# Tuning a minibinder against an actinomycete DNA methyltransferase

An arginine projecting from a helix, just ahead of a run of small side chains, was the landmark of this site. The target was methylated-DNA--protein-cysteine methyltransferase, a DNA repair protein from Actinomycetota, and the binder was a helical miniprotein of 63 residues. All structures and binding effects here were model predictions, and experiments might show something different.

Target sequence: MGGRRGHRARRVRPAEDQGDHRRAPRGTRGSEGPSPVVTHWWRQPTPVGELTVVAGPNGLCEIELHGPTPPDGDPERDESIAAELDEYFARRRRRFTVPVDLGSVTAVFRRRVLETLYRDVPYGETVSYGELAVMAGRPGAARAVGSTMATNPVPVVVPCHRVLAAGGRIGGYGGGLRMKRALLALERVDV

Starting binder: MDYTYEELLEAFLEEFEEFKEIRKKRYGETEFEAAKMLLYFVFGIENIDDEIVKKLIEDWKNR

Modelled complex:
Amino acid sequence: MGGRRGHRARRVRPAEDQGDHRRAPRGTRGSEGPSPVVTHWWRQPTPVGELTVVAGPNGLCEIELHGPTPPDGDPERDESIAAELDEYFARRRRRFTVPVDLGSVTAVFRRRVLETLYRDVPYGETVSYGELAVMAGRPGAARAVGSTMATNPVPVVVPCHRVLAAGGRIGGYGGGLRMKRALLALERVDV
Amino acid sequence: MDYTYEELLEAFLEEFEEFKEIRKKRYGETEFEAAKMLLYFVFGIENIDDEIVKKLIEDWKNR
Repeated sequence: MGGRRGHRARRVRPAEDQGDHRRAPRGTRGSEGPSPVVTHWWRQPTPVGELTVVAGPNGLCEIELHGPTPPDGDPERDESIAAELDEYFARRRRRFTVPVDLGSVTAVFRRRVLETLYRDVPYGETVSYGELAVMAGRPGAARAVGSTMATNPVPVVVPCHRVLAAGGRIGGYGGGLRMKRALLALERVDV
Repeated sequence: MDYTYEELLEAFLEEFEEFKEIRKKRYGETEFEAAKMLLYFVFGIENIDDEIVKKLIEDWKNR
């Protein structure tokens, strides 16, 4: 159990003090660092439902589509990430620019697939599992790509909804096919 | 079904351990539910005899 520390910030002025003690940091899980990572989270209303969004010091690290339980970390909104999500759902943004932290994805190929998807499959376009496997440097690895799509920690922003099964079939989606269709329709993709 | 049992088991041996833990953490899925999700995402299989799913899980555990 590394150190656990939540942080609260107020305007730092000599005229006001809070003499309270700080919370302990959390332990590490699947991360590369030896110290706990301080995260914060908020609920983001969207046309496809309420998202639970989790960010840390290296950026956006988790979006939960169906999770009722609050995640670990402090409830605190990251205004830059929240604004980009709002803009995307309002069709004012086609590319996310906020940092994405895929450090929780420890398998090298799974991380490469998600990075390739984020970088190289733009808004309004789709690829098959097999095509994404080729783009990620491992032709013939469509099964591992499919498994990776079901385990994407940052859906919407890492756009697994743009990855389709063979023959143009919609394929699975972690948030259910209704949500996948809604995201594709938002991007004007007919499937 | 266009896949052999051995093809399904191979996917379990390669992917299921990490897959099921992630699905449980994020979605609260049981091991059985996660197994059906793996078959769905990897193979497009939506309707499979539950006994085949149970056998896949058992054979995966015994490796």

The landmark, the target's Arg143, formed a salt bridge with binder Glu10. The binder's second and third helices covered the nearby target residues Ser147, Ala150 and Thr151 and reached the loop around Gly172. Each trial made one mutation in the incumbent, the best design up to that point.

## 1. p.Arg23Leu

Arg23, in the binder's second helix, hydrogen-bonded to the backbone of target Ala150. With leucine there, computed binding went down, and the starting design remained the incumbent. The variant could not be placed reliably on the target. Leucine's side chain cannot donate a hydrogen bond, so the mutation probably removed a polar anchor.

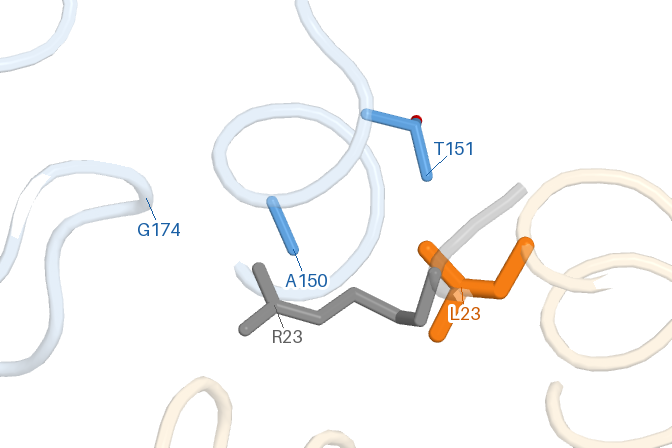
The p.Arg23Leu mutation near target Ala150, Thr151 and Gly174, with the old side chain gray, the new one orange and target residues blue. Dashes in these pictures mark polar contacts in a single prediction; only those that persist from model to model count as bonds in the text.

## 2. p.Phe19Leu

Also in the second helix, Phe19 lay against the target's Ser147, Ala150 and Thr151. The leucine variant ranked higher and became the incumbent. Leu19 kept only the contact with Ser147, so the contacts did not explain the gain. A smaller hydrophobic side chain may simply have fitted more easily against the target helix.

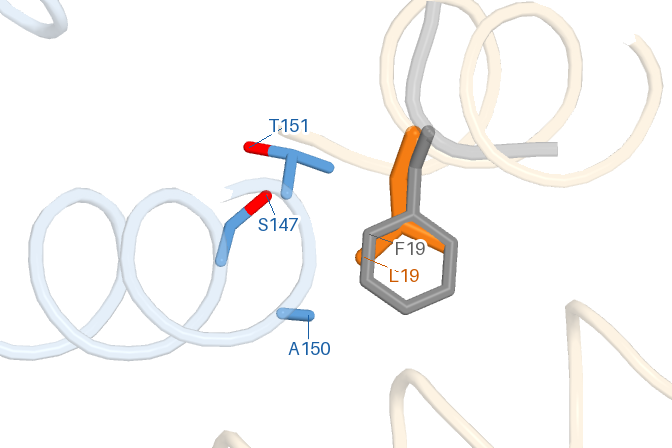
Binder p.Phe19Leu beside target Ser147, Ala150 and Thr151.

## 3. p.Val42Phe

Val42, in the binder's third helix, rested on target Arg143. Phenylalanine made the modelled interaction much weaker and was discarded. No dependable binding arrangement emerged, possibly because a position so close to the target helix had room for a compact valine but not for an aromatic ring.

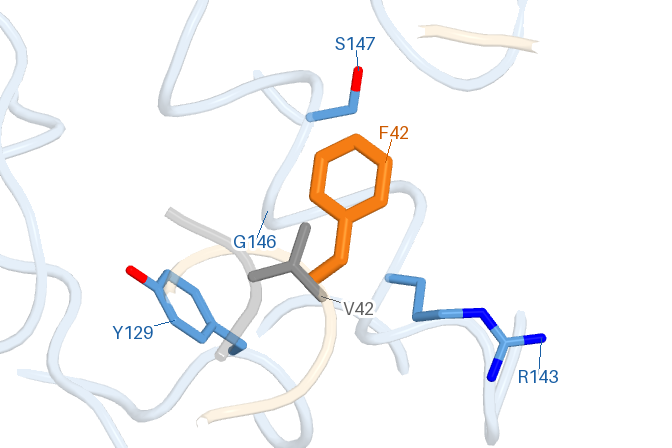
Binder p.Val42Phe with target Tyr129, Arg143, Gly146 and Ser147.

## 4. p.Ile22Gln

Ile22, in the binder's second helix, made nonpolar contact with target Thr151. The glutamine variant was expected to be a far weaker binder, so isoleucine stayed. The binder shifted, and Gln22 only grazed Thr151. A flexible amide was probably a poor substitute for a hydrophobic surface against the threonine.

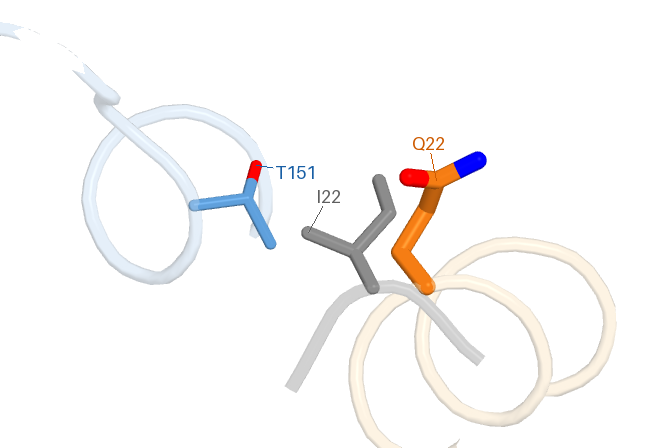
Binder p.Ile22Gln next to target Thr151.

## 5. p.Val42Glu

Here the binder's Val42, still leaning on target Arg143, was replaced by an acid. Computed binding fell steeply, and the incumbent stood. Although glutamate can pair with arginine, the variant's placement was uncertain. Together with the phenylalanine result, this suggested a snug spot where a longer side chain, or a partly buried charge, was costly.

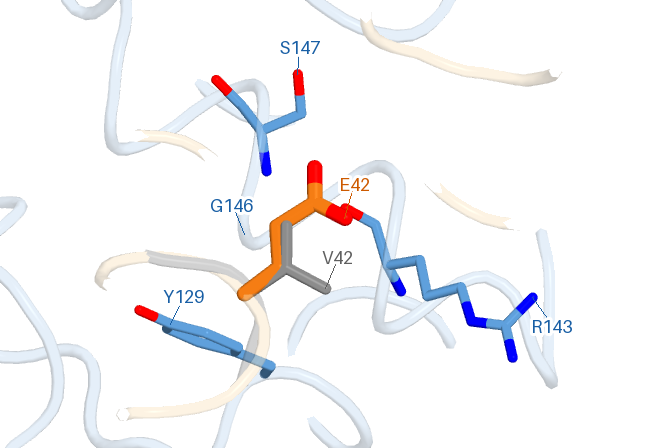
Binder p.Val42Glu, laid onto the earlier design's pose, with target Tyr129, Arg143, Gly146 and Ser147.

## 6. p.Arg23Gly

This mutation removed the side chain of binder Arg23, which bonded to the backbone of target Ala150. The variant ranked far lower and was dropped. It found no convincing position on the target. Like leucine, glycine gave up the hydrogen bond, and its flexibility may also have loosened the second helix.

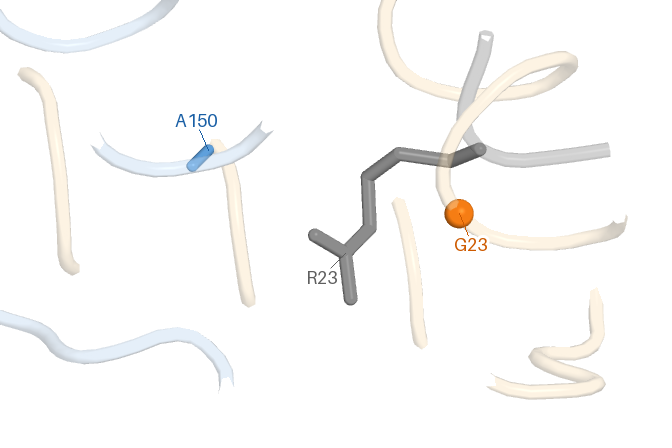
Binder p.Arg23Gly opposite target Ala150.

## 7. p.Glu18Lys

Glu18, in the binder's second helix, lay along target Arg110 and formed a salt bridge with it. Reversing the charge greatly weakened the modelled interaction, and glutamate was retained. The predicted complex was unreliable, but the likely cause was simple: lysine replaced an attraction to Arg110 with a repulsion.

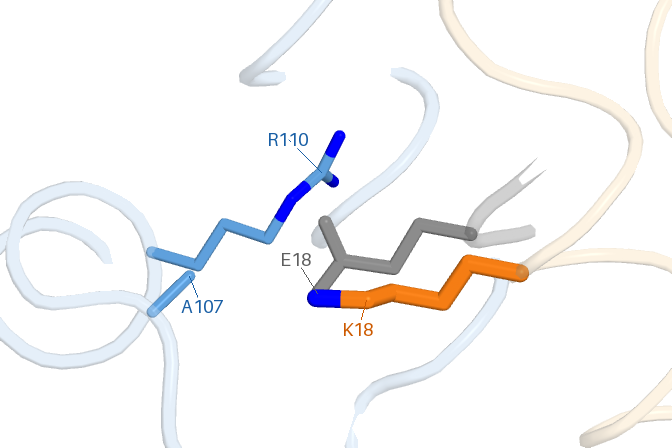
Binder p.Glu18Lys near target Ala107 and Arg110.

## 8. p.Glu15Thr

Glu15 sat in the loop before the binder's second helix. It formed a salt bridge with target Arg110, touched Ala144 and Ser147, and hydrogen-bonded to Ser147. With threonine, computed binding went up, and this variant took over as the incumbent.

Thr15 hydrogen-bonded to both Arg110 and Ser147 and stayed in close contact with the serine. As the binder moved, its Ala11 met target Arg143, its Ile22 reached Arg110, and its Tyr40 bonded to the backbone of Tyr173. Binder Leu19 and Tyr40 lost touch with target Ser147 and Leu177, respectively. The short hydroxyl side chain may have allowed a better seating that outweighed the lost salt bridge.

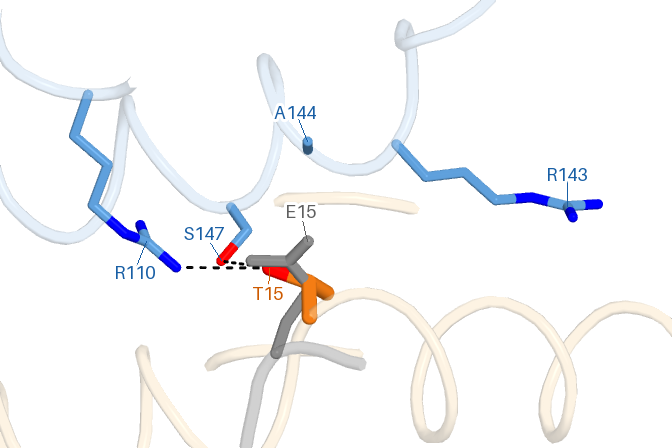
Binder p.Glu15Thr among target Arg110, Arg143, Ala144 and Ser147.

## 9. p.Glu18Pro

Binder Glu18 still leaned on target Arg110 and paired with its charge. Proline in its place was expected to give a much weaker binder and was not kept. No trustworthy complex was obtained. As with lysine, the salt bridge was no longer possible, and proline may also have distorted the helix.

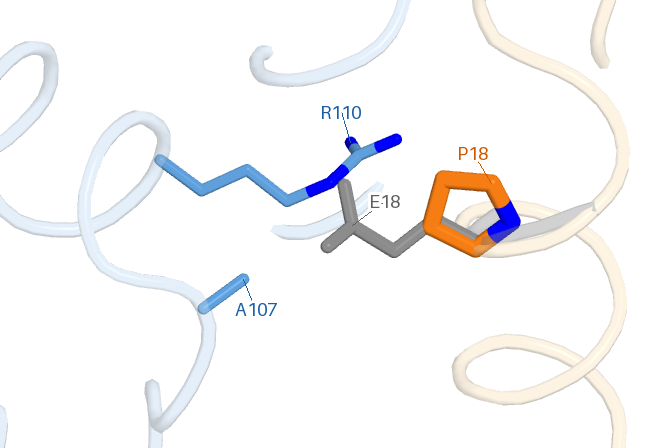
Binder p.Glu18Pro, laid onto the earlier design's pose, near target Ala107 and Arg110.

## 10. p.Glu7Gln

Glu7, in the binder's first helix, made only glancing contact with target Arg143. Swapping the acid for its amide left computed binding about level, and the incumbent was unchanged. Gln7 was just as peripheral, which suggested that the charge here contributed little.

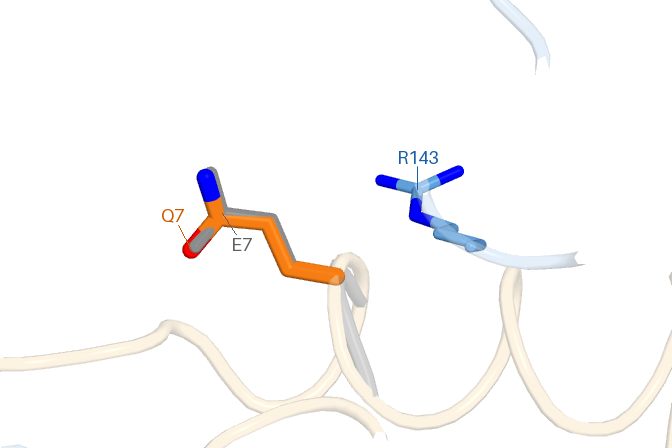
Binder p.Glu7Gln near target Arg143, with the old binder laid onto the new pose.

## 11. p.Phe41Ile

Phe41, in the binder's third helix, nestled against target Met149, Ala150, Gly172 and Tyr173, while its backbone hydrogen-bonded to Tyr129. Isoleucine ranked far lower, so phenylalanine stayed. The variant had no well-defined position on the target. A shorter, branched side chain probably could not fill the space between the target's helix and loop as the ring had.

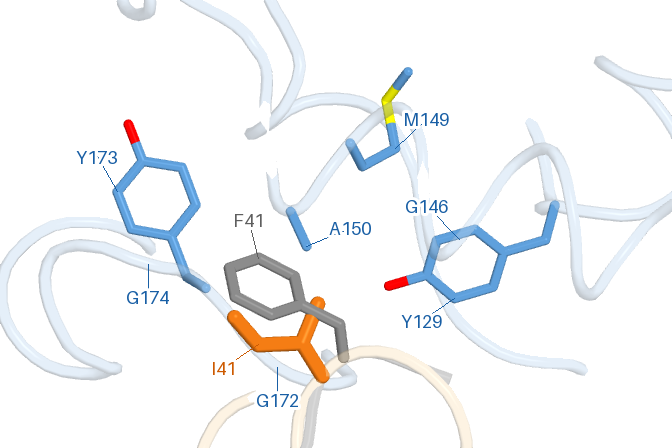
Binder p.Phe41Ile with target Tyr129, Met149, Ala150, Gly172 and Tyr173.

## 12. p.Phe41Leu

Leucine was next to replace binder Phe41, with its ring against target Met149, Ala150, Gly172 and Tyr173 and its backbone bond to Tyr129. The modelled interaction became far weaker, and the mutation was rejected. Again the docking was uncertain. Since both aliphatic replacements fared badly, the ring's size and flat shape seemed to matter beyond hydrophobicity alone.

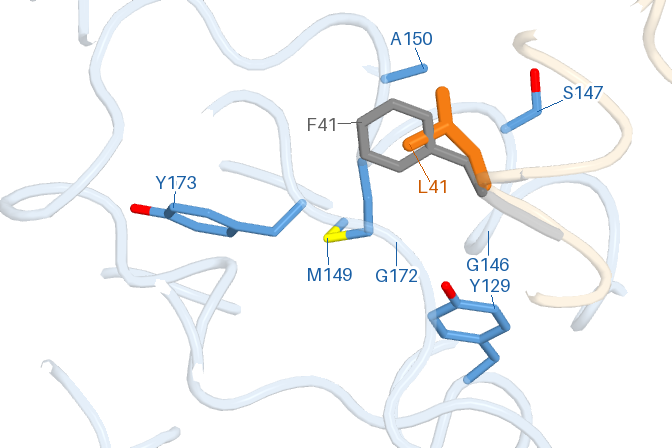
Binder p.Phe41Leu, laid onto the earlier design's pose, with target Tyr129, Met149, Ala150, Gly172 and Tyr173.

## 13. p.Thr15Asn

Binder Thr15 hydrogen-bonded to target Arg110 and Ser147 and sat against the serine. Computed binding dropped sharply with asparagine, and threonine was kept. The variant could not be positioned with confidence. Asparagine is also small and polar, but its amide may have lacked the geometry to link the target residues that threonine, and glutamate before it, had bridged.

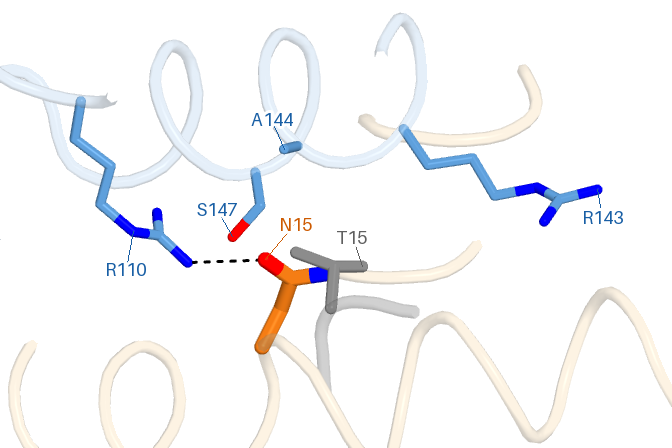
Binder p.Thr15Asn among target Arg110, Arg143, Ala144 and Ser147.

## 14. p.Ile22Trp

By this point, binder Ile22 touched target Arg110 as well as Thr151. The tryptophan variant was expected to be a stronger binder and became the new incumbent.

Trp22 spread over target Thr151, Asn152 and Pro153 and hydrogen-bonded to the backbone of Ser104. The binder resettled, bringing its Leu19 back against target Ser147, Ala150 and Thr151, while its Ala11 left Arg143. The indole probably suited this patch because it combined a broad nonpolar face with a hydrogen-bond donor.

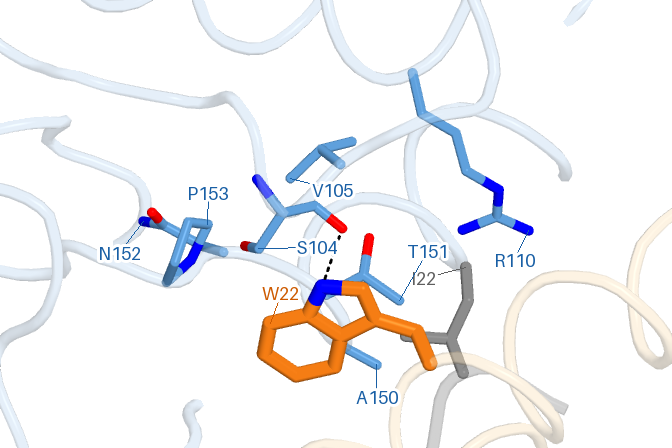
Binder p.Ile22Trp with target Ser104, Arg110, Thr151, Asn152 and Pro153.

## 15. p.Tyr27Glu

Tyr27, in the binder's second helix, lay against Glu64 on a target strand and hydrogen-bonded to it. With glutamate, the design ranked much lower and was set aside. No credible binding mode was found. The mutation removed both ring and hydroxyl, and it probably brought like charges together.

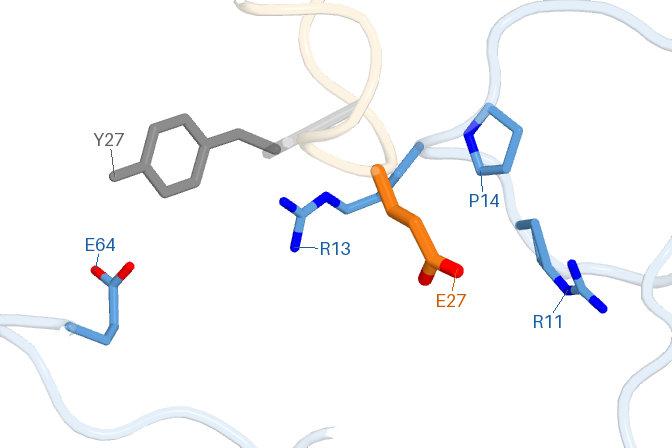
Binder p.Tyr27Glu, laid onto the earlier design's pose, with target Arg11, Arg13, Pro14 and Glu64.

## 16. p.Trp22Gln

Binder Trp22 covered target Thr151, Asn152 and Pro153 and bonded to the Ser104 backbone. Glutamine sent computed binding far down, leaving tryptophan in the incumbent.

Gln22 touched only Thr151, and the binder slid. Binder Arg26 lost its salt bridge to target Glu64, binder Tyr27 no longer rested on that glutamate, and binder Tyr40 lost its bond to the Tyr173 backbone. As in trial 4, the position appeared to need hydrophobic bulk, which may have steadied the rest of the interface.

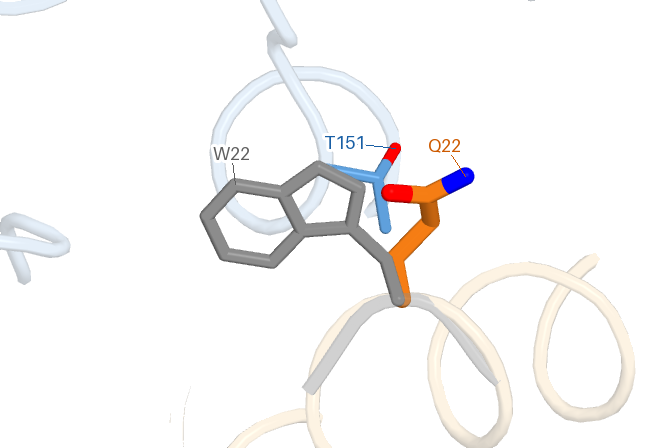
Binder p.Trp22Gln beside target Thr151, with the old binder laid onto the new pose.

## 17. p.Tyr27Asn

This time a neutral amide replaced binder Tyr27, which touched and hydrogen-bonded to target Glu64. The modelled interaction got weaker, and the incumbent held. Asn27 scarcely reached Glu64, and in the shifted complex binder Trp22 lost its bond to target Ser104. Asparagine was probably too short, although it avoided the charge clash that could explain glutamate's larger penalty.

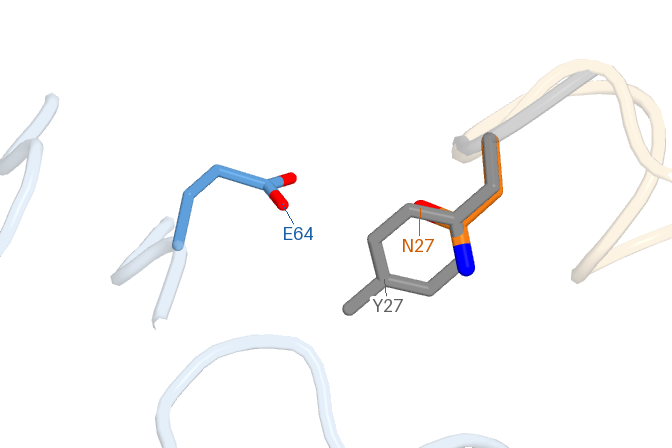
Binder p.Tyr27Asn near target Glu64, with the old binder laid onto the new pose.

## 18. p.Glu46Gln

Glu46, in a binder loop after the third helix, just brushed target Leu177. The glutamine variant ranked about the same and was not carried forward. The binder shifted and Gln46 met Ala15 near the target's N-terminus, a contact that seemed to bring no net benefit.

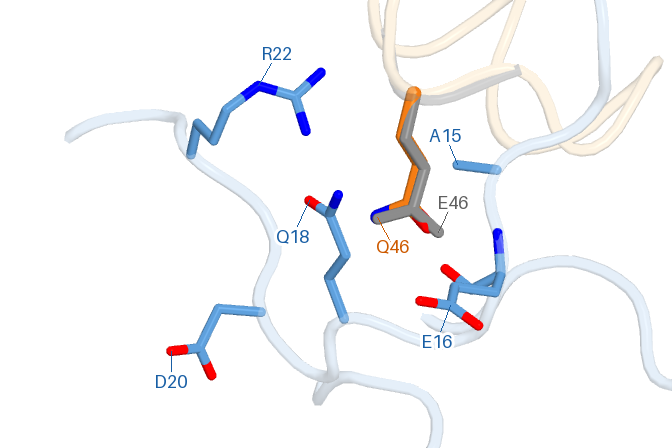
Binder p.Glu46Gln with target Ala15, Glu16, Gln18, Asp20 and Arg22, the old binder laid onto the new pose.

## The resulting design

The best design was p.Glu15Thr/p.Phe19Leu/p.Ile22Trp, reached in trial 14. It ranked far higher than the starting binder, and its interface was predicted with confidence.

Final binder: MDYTYEELLEAFLETFEELKEWRKKRYGETEFEAAKMLLYFVFGIENIDDEIVKKLIEDWKNR

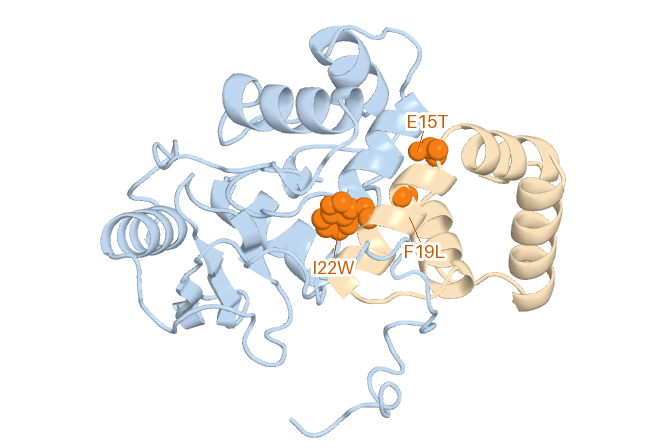
The whole final complex, with the target pale blue, the binder pale orange and the side chains that differ from the start as orange spheres.

## What this target wants from a binder

The predictions favored hydrophobic side chains sized to each patch. At binder position 41, that meant a phenylalanine ring against target Met149, Ala150, Gly172 and Tyr173. Position 42 favored a compact valine against target Arg143, Gly146 and Ser147. Leucine was preferred to phenylalanine at position 19, while position 22 did best with a tryptophan that covered target Thr151 to Pro153 and bonded to the Ser104 backbone.

Around these, the predictions favored well-matched polar partners. Binder Thr15 linked target Arg110 and Ser147, binder Glu18 paired with Arg110, binder Arg23 bonded to the Ala150 backbone, and binder Tyr27 reached Glu64. The final model also joined binder Tyr3 to target Arg169, Glu10 to Arg143, Arg26 to Glu64 and Tyr40 to Tyr173, although those binder positions were never varied. Neutralizing the peripheral acid at binder position 7 or 46 made little difference.

The predictions argued against placing like charges opposite target Arg110 or Glu64, and against glycine at binder position 23 or proline at 18. They also disfavored amides at positions 15, 22 and 27, leucine at 23, aliphatic substitutes for the ring at 41, and a bulky or acidic side chain at 42.